# Redesigning a nanobody against dynein light chain

The target was dynein light chain from Panagrolaimomorpha.

Target sequence: MENKNVAAGADSDAQDTSKSRKVSIKASEMSVEMMEKAVLLADEAMQKYNDDGDIAQHIKNGFDLMCPPWHCVVGRKFSSLITHEHGYFLYFFIGKLACVLFKARD

Starting nanobody, numbered sequentially along the chain: QVQLVESGGGLVQTGDSLRLSCAASGRTFSIKEMGWFRQAPGKERELVAAIIVRDGETYYADFAKGRFTISRDNAKNMLYLRMSSLKPEDTAVYYCAAARYLFEPEYAQYYRYWGQGTQVTVSS

Predicted structure:
């Protein structure tokens, strides 16, 4: 029970420094409730940290409170191909920031 | 919790105009986007129009462009849909909806809060 998905940062060059951060779901195997949790954690992290690594850690920490371990990739310029557990993959943008959240197979 | 209550539906003639209203109450500070959806019998719920609460940016389905106008009164927590040049194919239940995040506005699944709906019937 595993899937492969492509995820990448660096899509648009428009800088969103405004009040509201738009969310674009690029690929999801997770419920809307789980997607909202991921977006909440990402938004919280972006208010507290400038470093993408710290943002990834914040999201991972939030998700590791249930069914650990999770893996989180955050950035603005990257490519990836991820083999993950079926049903445990989310790839989204919040503003310009690309976020990937998944569980790996054992 | 947010409650949404629609009003203003009814029976009208082809070519008429109608204004729908939606009163929002409760924890409305959490709402980032609001929209109107419609559902005709036997069809899936579809976006009519949406508005971003903070900056007023709007989105319209193709069938609504040029005929419908979404607007919001921040002070009253009211959402409006002014519909003009109504056609029989606009007959549907119209729903007010609200979201806590700015997901793509056309997907009903991203709206957390829904009203009970108001019927609009456009006769020939």

Every structure and outcome here is a computed prediction, and none has been tested experimentally.

## Variant 1

With Tyr101Met, Leu102His and Tyr110Leu, predicted target engagement fell relative to the template, meaning the best design so far. In the nanobody's CDR3 loop, Tyr101 had rested against the target's Glu36, Val39 and Leu40, Leu102 against its Ser20 and Lys22, and Tyr110 against its Val32. Losing two aromatic rings may have thinned this packing, but the variant's placement was too uncertain to tell.

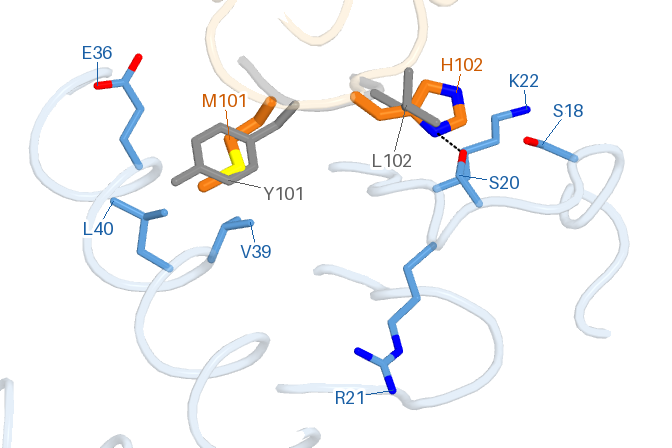
Leu102His and Tyr101Met near target Ser20, Lys22, Glu36, Val39 and Leu40, with old side chains gray, new ones orange and target residues blue. In every panel, a dashed line is a polar contact in that particular model; some don't hold up in repeat predictions, and the text doesn't count them.

## Variant 2

Next came Tyr101Arg, Phe103Trp and Glu104Tyr, and predicted affinity worsened sharply. The binder's Phe103 had sat between Val23 and Ile25 on a target strand and Glu36 and Val39 on a helix, while its Glu104 hydrogen-bonded to target Ser24 and the Ile25 backbone. No reliable complex emerged. Larger rings may have crowded the site, and tyrosine could hardly reproduce a carboxylate's bonds.

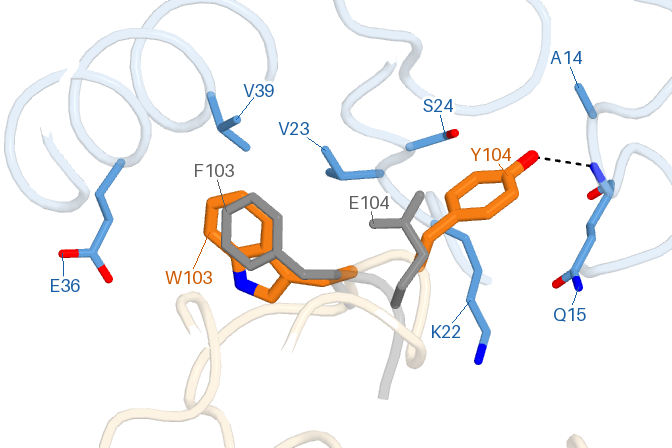
Glu104Tyr and Phe103Trp beside target Val23, Ser24, Glu36 and Val39.

## Variant 3

The Tyr101Glu, Leu102Ile and Phe103Asp variant was predicted to perform far worse than the template. Two carboxylates replaced rings that had covered a largely hydrophobic target surface beside the acidic Glu36. Burying charge there was probably costly, though the model offered no dependable arrangement to inspect.

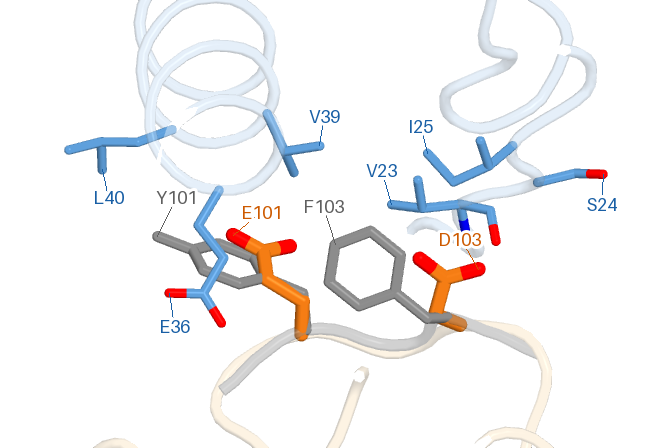
Phe103Asp and Tyr101Glu, laid onto the template's pose, near target Val23, Ile25, Glu36, Val39 and Leu40.

## Variant 4

Under Ile52Val, Arg54Ser and Gln109Glu, modelled engagement declined. In CDR2, Ile52 had grazed target Lys22 and Arg54 had leaned on target Lys19, while CDR3's Gln109 met target Val32. The new binding position was unclear, and these modest contacts did not single out a cause.

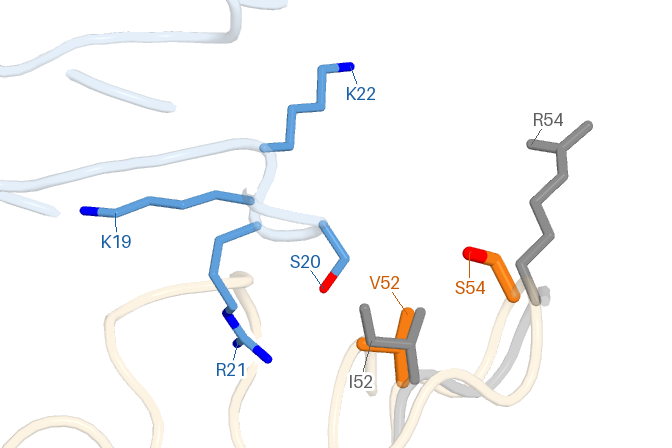
Arg54Ser and Ile52Val alongside target Lys19, Ser20, Arg21 and Lys22.

## Variant 5

The substitutions Glu57Pro, Tyr110Leu and Arg112Asn brought a steep drop in predicted affinity. The binder's Glu57 and Arg112 had formed salt bridges with target Lys22 and Glu36, respectively, and neither replacement carried a charge. Those losses, with less bulk against target Val32, may explain why the nanobody could not be placed convincingly.

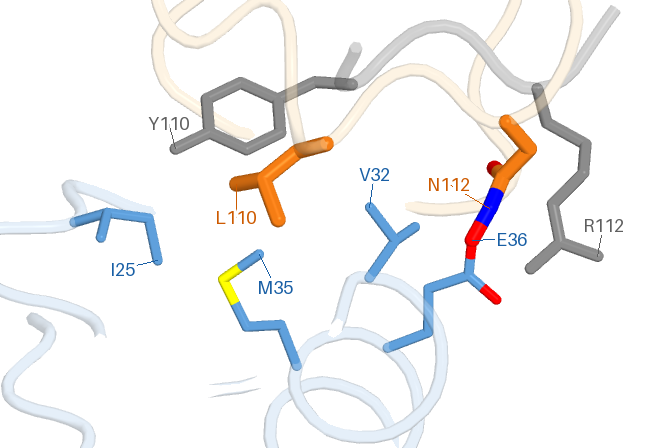
Tyr110Leu and Arg112Asn near target Ile25, Val32, Met35 and Glu36.

## Variant 6

Carrying Lys32Arg, Arg54Ser and Tyr110Gln, this variant was predicted to do worse than the template. Lys32, in the binder's CDR1, had made no consistent contact. The other substitutions shortened the side chain against target Lys19 and put a polar amide by target Val32, plausibly weakening packing. The modelled complex remained uncertain.

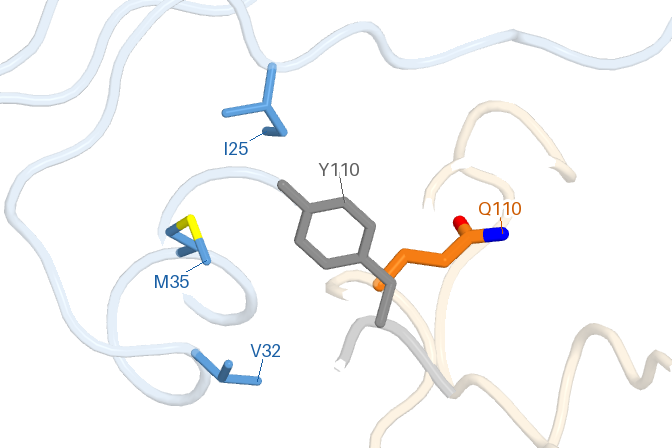
Tyr110Gln facing target Ile25, Val32 and Met35.

## Variant 7

With Arg54Trp, Phe103Tyr and Gln109Ile, predicted engagement fell far below the template's. The trio put a bulky ring near target Lys19, added a hydroxyl to the ring between the target's strand and helix, and made the contact with target Val32 nonpolar. Without a trustworthy structure, the loss could not be traced to any one change.

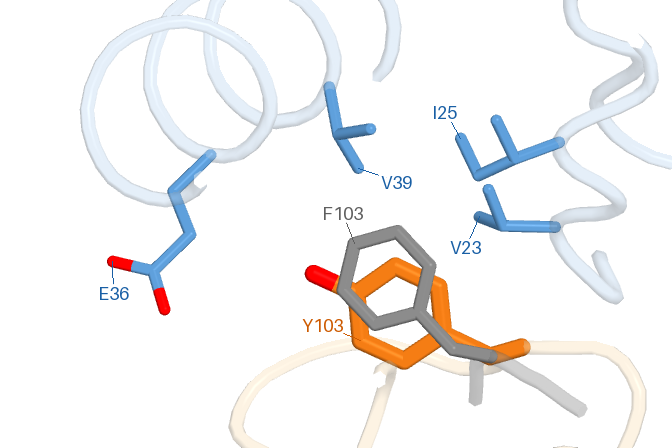
Phe103Tyr among target Val23, Ile25, Glu36 and Val39.

## Variant 8

Next came Phe29Ser, Arg54Ser and Leu102Arg, and predicted affinity improved. The binder's Arg102 kept leucine's backbone-to-backbone hydrogen bond with target Val23, lay along Arg21 and Lys22, and added a hydrogen bond to the Ser20 backbone. Arginine offers both a long stem for packing and a tip that donates hydrogen bonds, which may suit this stretch.

The binder's Ser54 only brushed target Ser20, position 29 still had no lasting contact, and the bridge from Glu57 to target Lys22 disappeared. Arg54Ser had already appeared in two losing variants, making Arg102 the likelier contributor, though it was not isolated. All three substitutions entered the template.

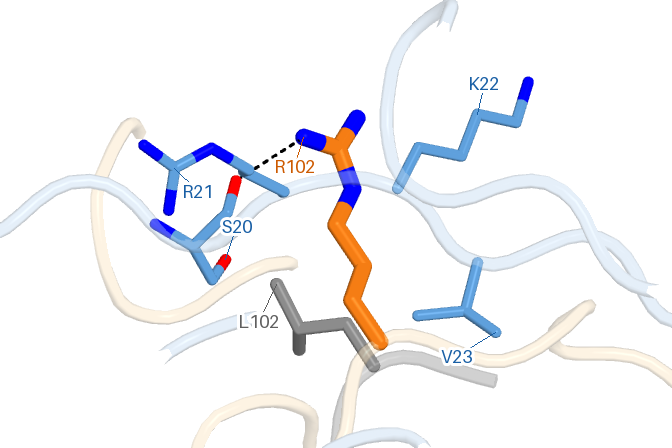
Leu102Arg along target Ser20, Arg21, Lys22 and Val23.

## Variant 9

The Lys32Arg, Ser54Asp and Arg112Tyr variant was predicted to perform far worse than the new template, and its orientation was unresolved. Binder positions 32 and 54 had only skimmed target Ser20. The clearest chemical loss was Arg112's salt bridge to target Glu36, which neutral tyrosine could not form.

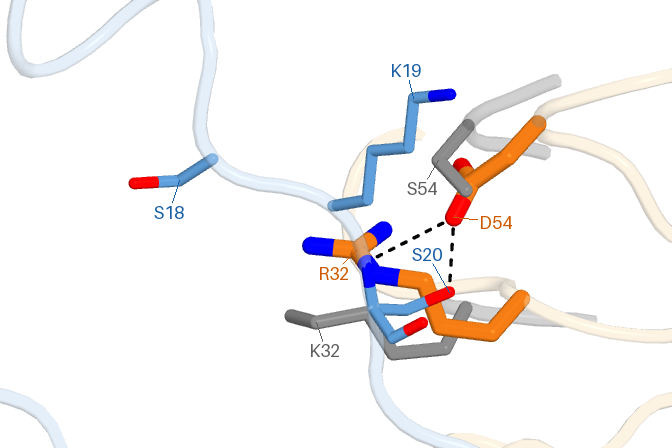
Ser54Asp and Lys32Arg near target Ser18, Lys19 and Ser20.

## Variant 10

Under Tyr101Phe, Glu104Leu and Tyr110Arg, modelled engagement dropped heavily. Phenylalanine preserved the ring facing target Val39 and Leu40, but leucine could not replace Glu104's hydrogen bond to target Ser24, and arginine brought charge toward the target's nonpolar Val32. Either mismatch might have contributed to the poorly defined complex.

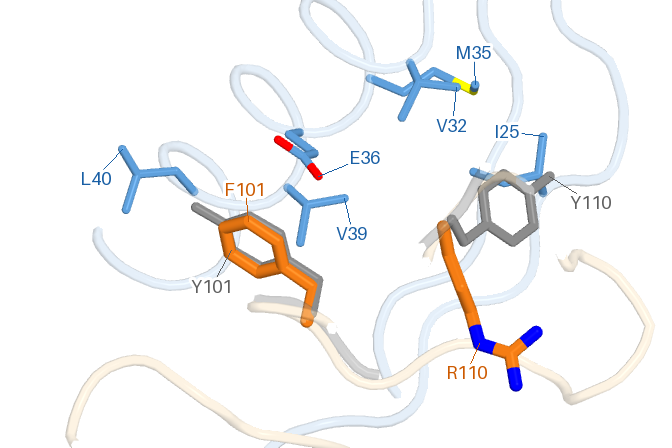
Tyr101Phe and Tyr110Arg, laid onto the template's pose, near target Val32, Met35, Glu36, Val39 and Leu40.

## Variant 11

The combination of Ser29Phe, Arg102Leu and Gln109Glu left predicted affinity much lower. Binder position 29 had no stable contact, and Gln109 had only glanced off target Val32. Although no credible structure emerged, suspicion fell on position 102, since a leucine side chain cannot hydrogen-bond to the target's Ser20 backbone.

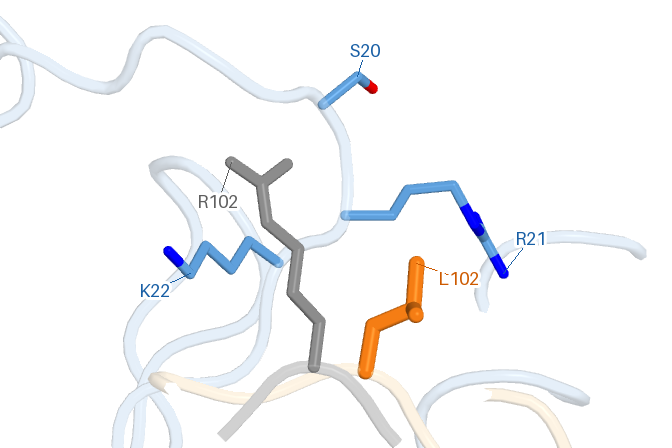
Arg102Leu beside target Ser20, Arg21 and Lys22.

## Variant 12

With Ser54Asn, Arg102Asn and Phe103Asp, the nanobody was predicted to fare far worse than the template and had no settled placement. Binder position 54 had contributed little contact. Asparagine probably lacked Arg102's reach along target Ser20 to Lys22, and aspartate again put charge where a ring had met target Val23, Ile25 and Val39.

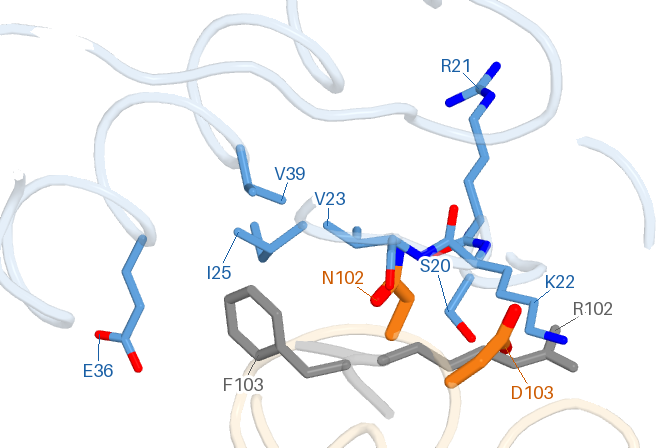
Phe103Asp and Arg102Asn, laid onto the template's pose, near target Ser20, Lys22, Val23, Ile25 and Glu36.

## Variant 13

Under Lys32Arg, Ser54Ala and Phe103Tyr, predicted engagement rose far above the template's. The binder's Arg32 formed a salt bridge with target Asp43 and, like Ala54, nestled against target Lys19. Tyr103 retained the ring's contacts with target Val23 and Ile25, touched Met35 instead of Val39, and hydrogen-bonded to Glu36. A hydrophobic ring with a polar tip seemed well matched to that mixed surface.

Elsewhere, the binder's Tyr101 reached target Asp43 and its Tyr110 reached Met35, although Arg102 now lay close to the positive charge of target Lys22. Lys32Arg and Phe103Tyr had both appeared in losing variants, so any benefit apparently depended on the accompanying residues. All three substitutions were carried forward.

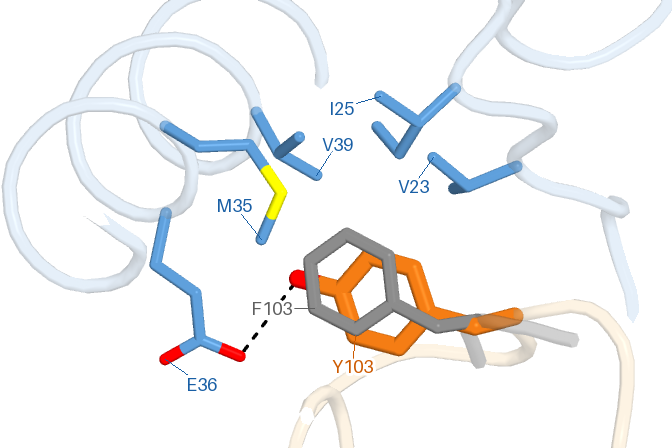
Phe103Tyr among target Val23, Ile25, Met35, Glu36 and Val39.

## Variant 14

Next came Arg32Met, Tyr101Gly and Tyr103Leu, and predicted affinity fell steeply. Methionine could not keep the salt bridge to target Asp43, glycine left nothing to cover target Val39 and Leu40, and leucine lacked the hydroxyl that had bonded to target Glu36. Together these losses probably explained the lack of a convincing complex.

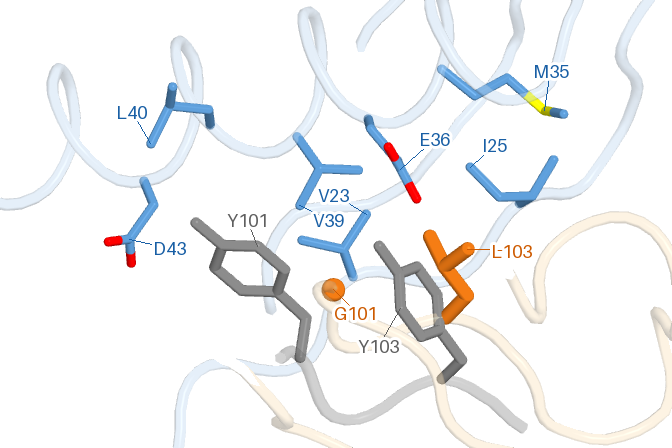
Tyr103Leu and Tyr101Gly near target Val23, Ile25, Glu36, Val39, Leu40 and Asp43.

## Variant 15

The Ala54Arg, Arg102Leu and Tyr103Phe variant was predicted to perform far worse than the template. These reversions removed the groups that had hydrogen-bonded to target Ser20 and Glu36, and returned a long cation beside target Lys19. The binder's Arg32 remained but was not enough to secure a well-defined fit.

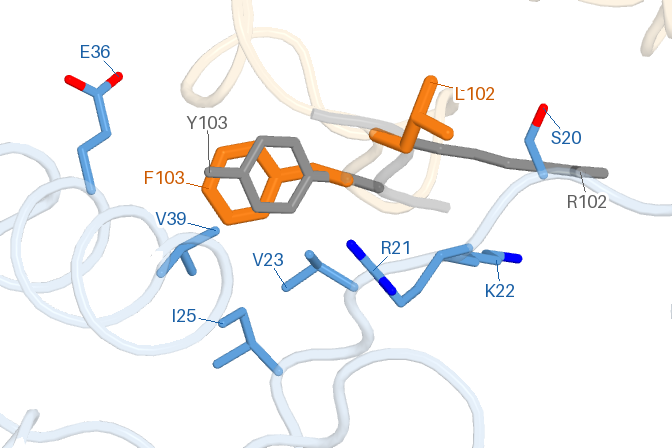
Tyr103Phe and Arg102Leu near target Ser20, Lys22, Val23, Ile25 and Glu36.

## Variant 16

With Arg32Lys, Ala54Arg and Arg102Leu, modelled engagement was greatly reduced and the placement doubtful. Lysine kept the positive charge, but in earlier templates it had not bridged to target Asp43. Leucine again gave up the bond to target Ser20, and retaining the binder's Tyr103 did not compensate.

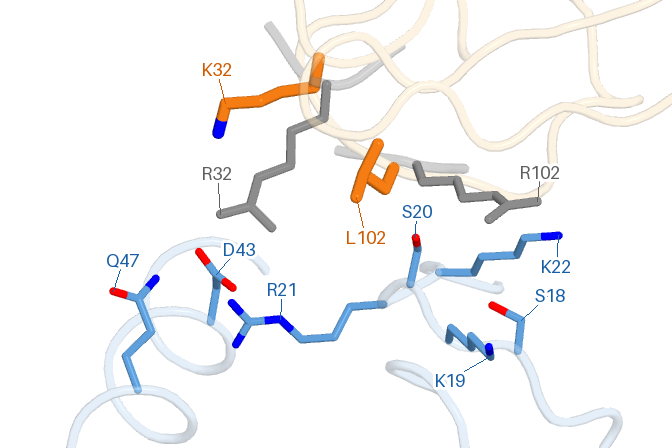
Arg102Leu and Arg32Lys near target Lys19, Ser20, Arg21, Lys22 and Asp43.

## Variant 17

The substitutions Arg32Lys, Arg102Leu and Tyr103Phe lowered predicted affinity substantially. They replaced the side chains that had made polar links to target Asp43, Ser20 and Glu36. The binder's Ala54 stayed, but its small contact with target Lys19 was apparently too little to define the binding position.

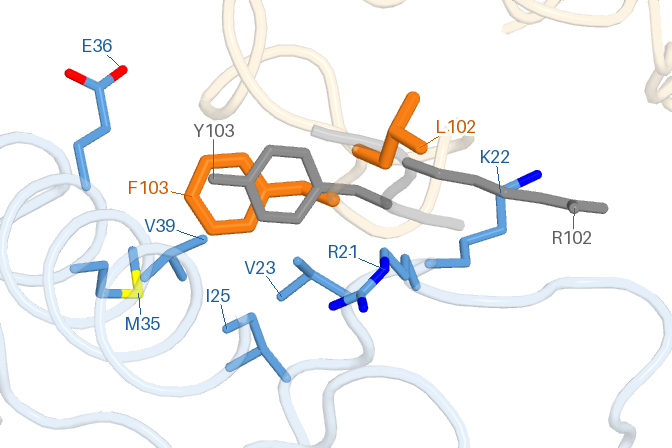
Tyr103Phe and Arg102Leu beside target Arg21, Lys22, Val23, Ile25, Met35 and Glu36.

## Variant 18

Carrying Arg100Asn, Arg102Asn and Tyr110Phe, this variant was predicted to do far worse than the template. The binder's Arg100 had formed a salt bridge with target Glu36, and Tyr110 had rested on target Ile25 and Met35. Phenylalanine kept that ring, so the two shorter, neutral asparagines were likelier causes, though the structure was too uncertain to confirm it.

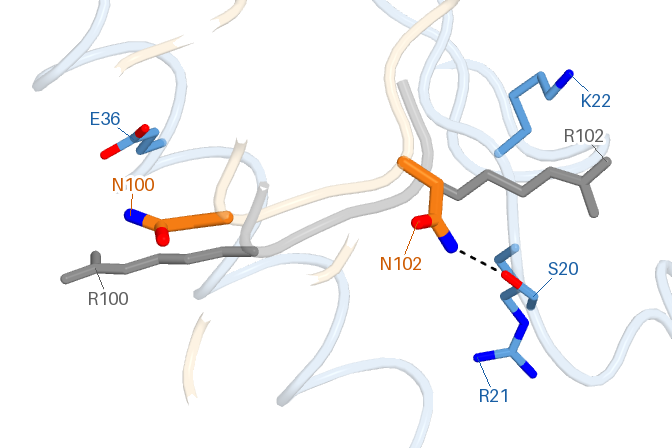
Arg102Asn and Arg100Asn near target Ser20, Arg21, Lys22 and Glu36.

## Variant 19

Under Tyr101Phe, Arg102Leu and Tyr103Phe, predicted engagement decreased. The nanobody shifted toward contacts resembling the starting design's. Both phenylalanines still met hydrophobic target residues, and Leu102 kept the backbone bond to target Val23, but the hydrogen bonds to Ser20 and Glu36 were gone.

The binder's Arg32 and Ala54 also left target Lys19, and the Asp43 bridge broke. In exchange, binder Glu57, Glu104 and Gln109 regained contacts with target Lys22, the Ile25 backbone and Val32, respectively. These apparently did not cover the losses, and the shift suggested that CDR3 helped position the other loops.

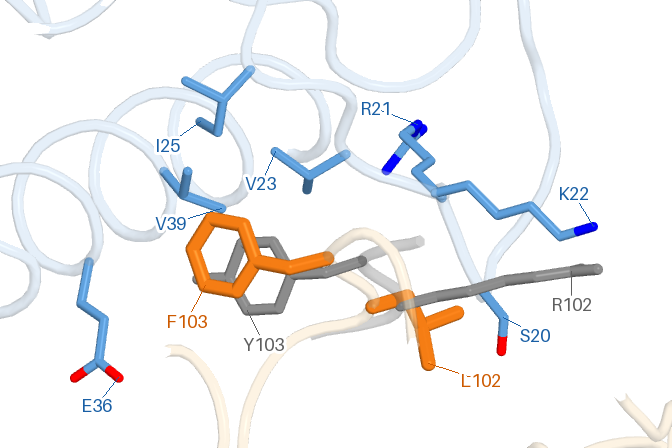
Tyr103Phe and Arg102Leu near target Ser20, Lys22, Val23, Ile25, Glu36 and Val39.

## What the target wants from a binder

Variant 13 was the best design overall, carrying Phe29Ser, Lys32Arg, Arg54Ala, Leu102Arg and Phe103Tyr. It was predicted to be far better than the start, with a moderately confident interface.

Final sequence: QVQLVESGGGLVQTGDSLRLSCAASGRTSSIREMGWFRQAPGKERELVAAIIVADGETYYADFAKGRFTISRDNAKNMLYLRMSSLKPEDTAVYYCAAARYRYEPEYAQYYRYWGQGTQVTVSS

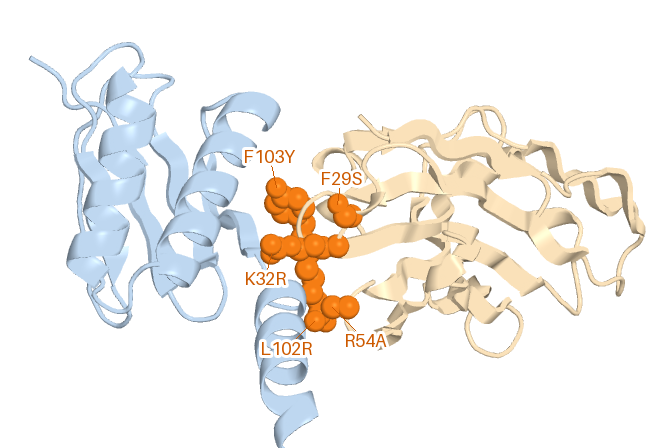
The final complex, with the target pale blue, the binder pale orange and side chains that differ from the start as orange spheres.

Because substitutions always came in threes, each position's role remained an inference. The predictions favored an aromatic core in CDR3: Tyr101 over target Val39 and Leu40, Tyr110 over Ile25 and Met35, and Tyr103 between strand and helix, hydrogen-bonded to Glu36. They also favored binder Arg102 and Glu104 along the target's Ser20 to Ser24 stretch, supplying hydrogen bonds on either side of the backbone pairing with Val23.

Around that core, the preferred design met the target's acidic helix with arginines, at binder positions 100 and 112 for Glu36 and at 32 for Asp43. In CDR2, Ile52 rested on target Ser20, and a small alanine at 54 sufficed beside Lys19.

The predictions argued against acidic or nonaromatic residues at binder positions 101 and 103, against losing the carboxylate at 104, and against neutralizing the arginines facing Glu36. Once Arg102 was in place, every variant that replaced it was predicted to do worse.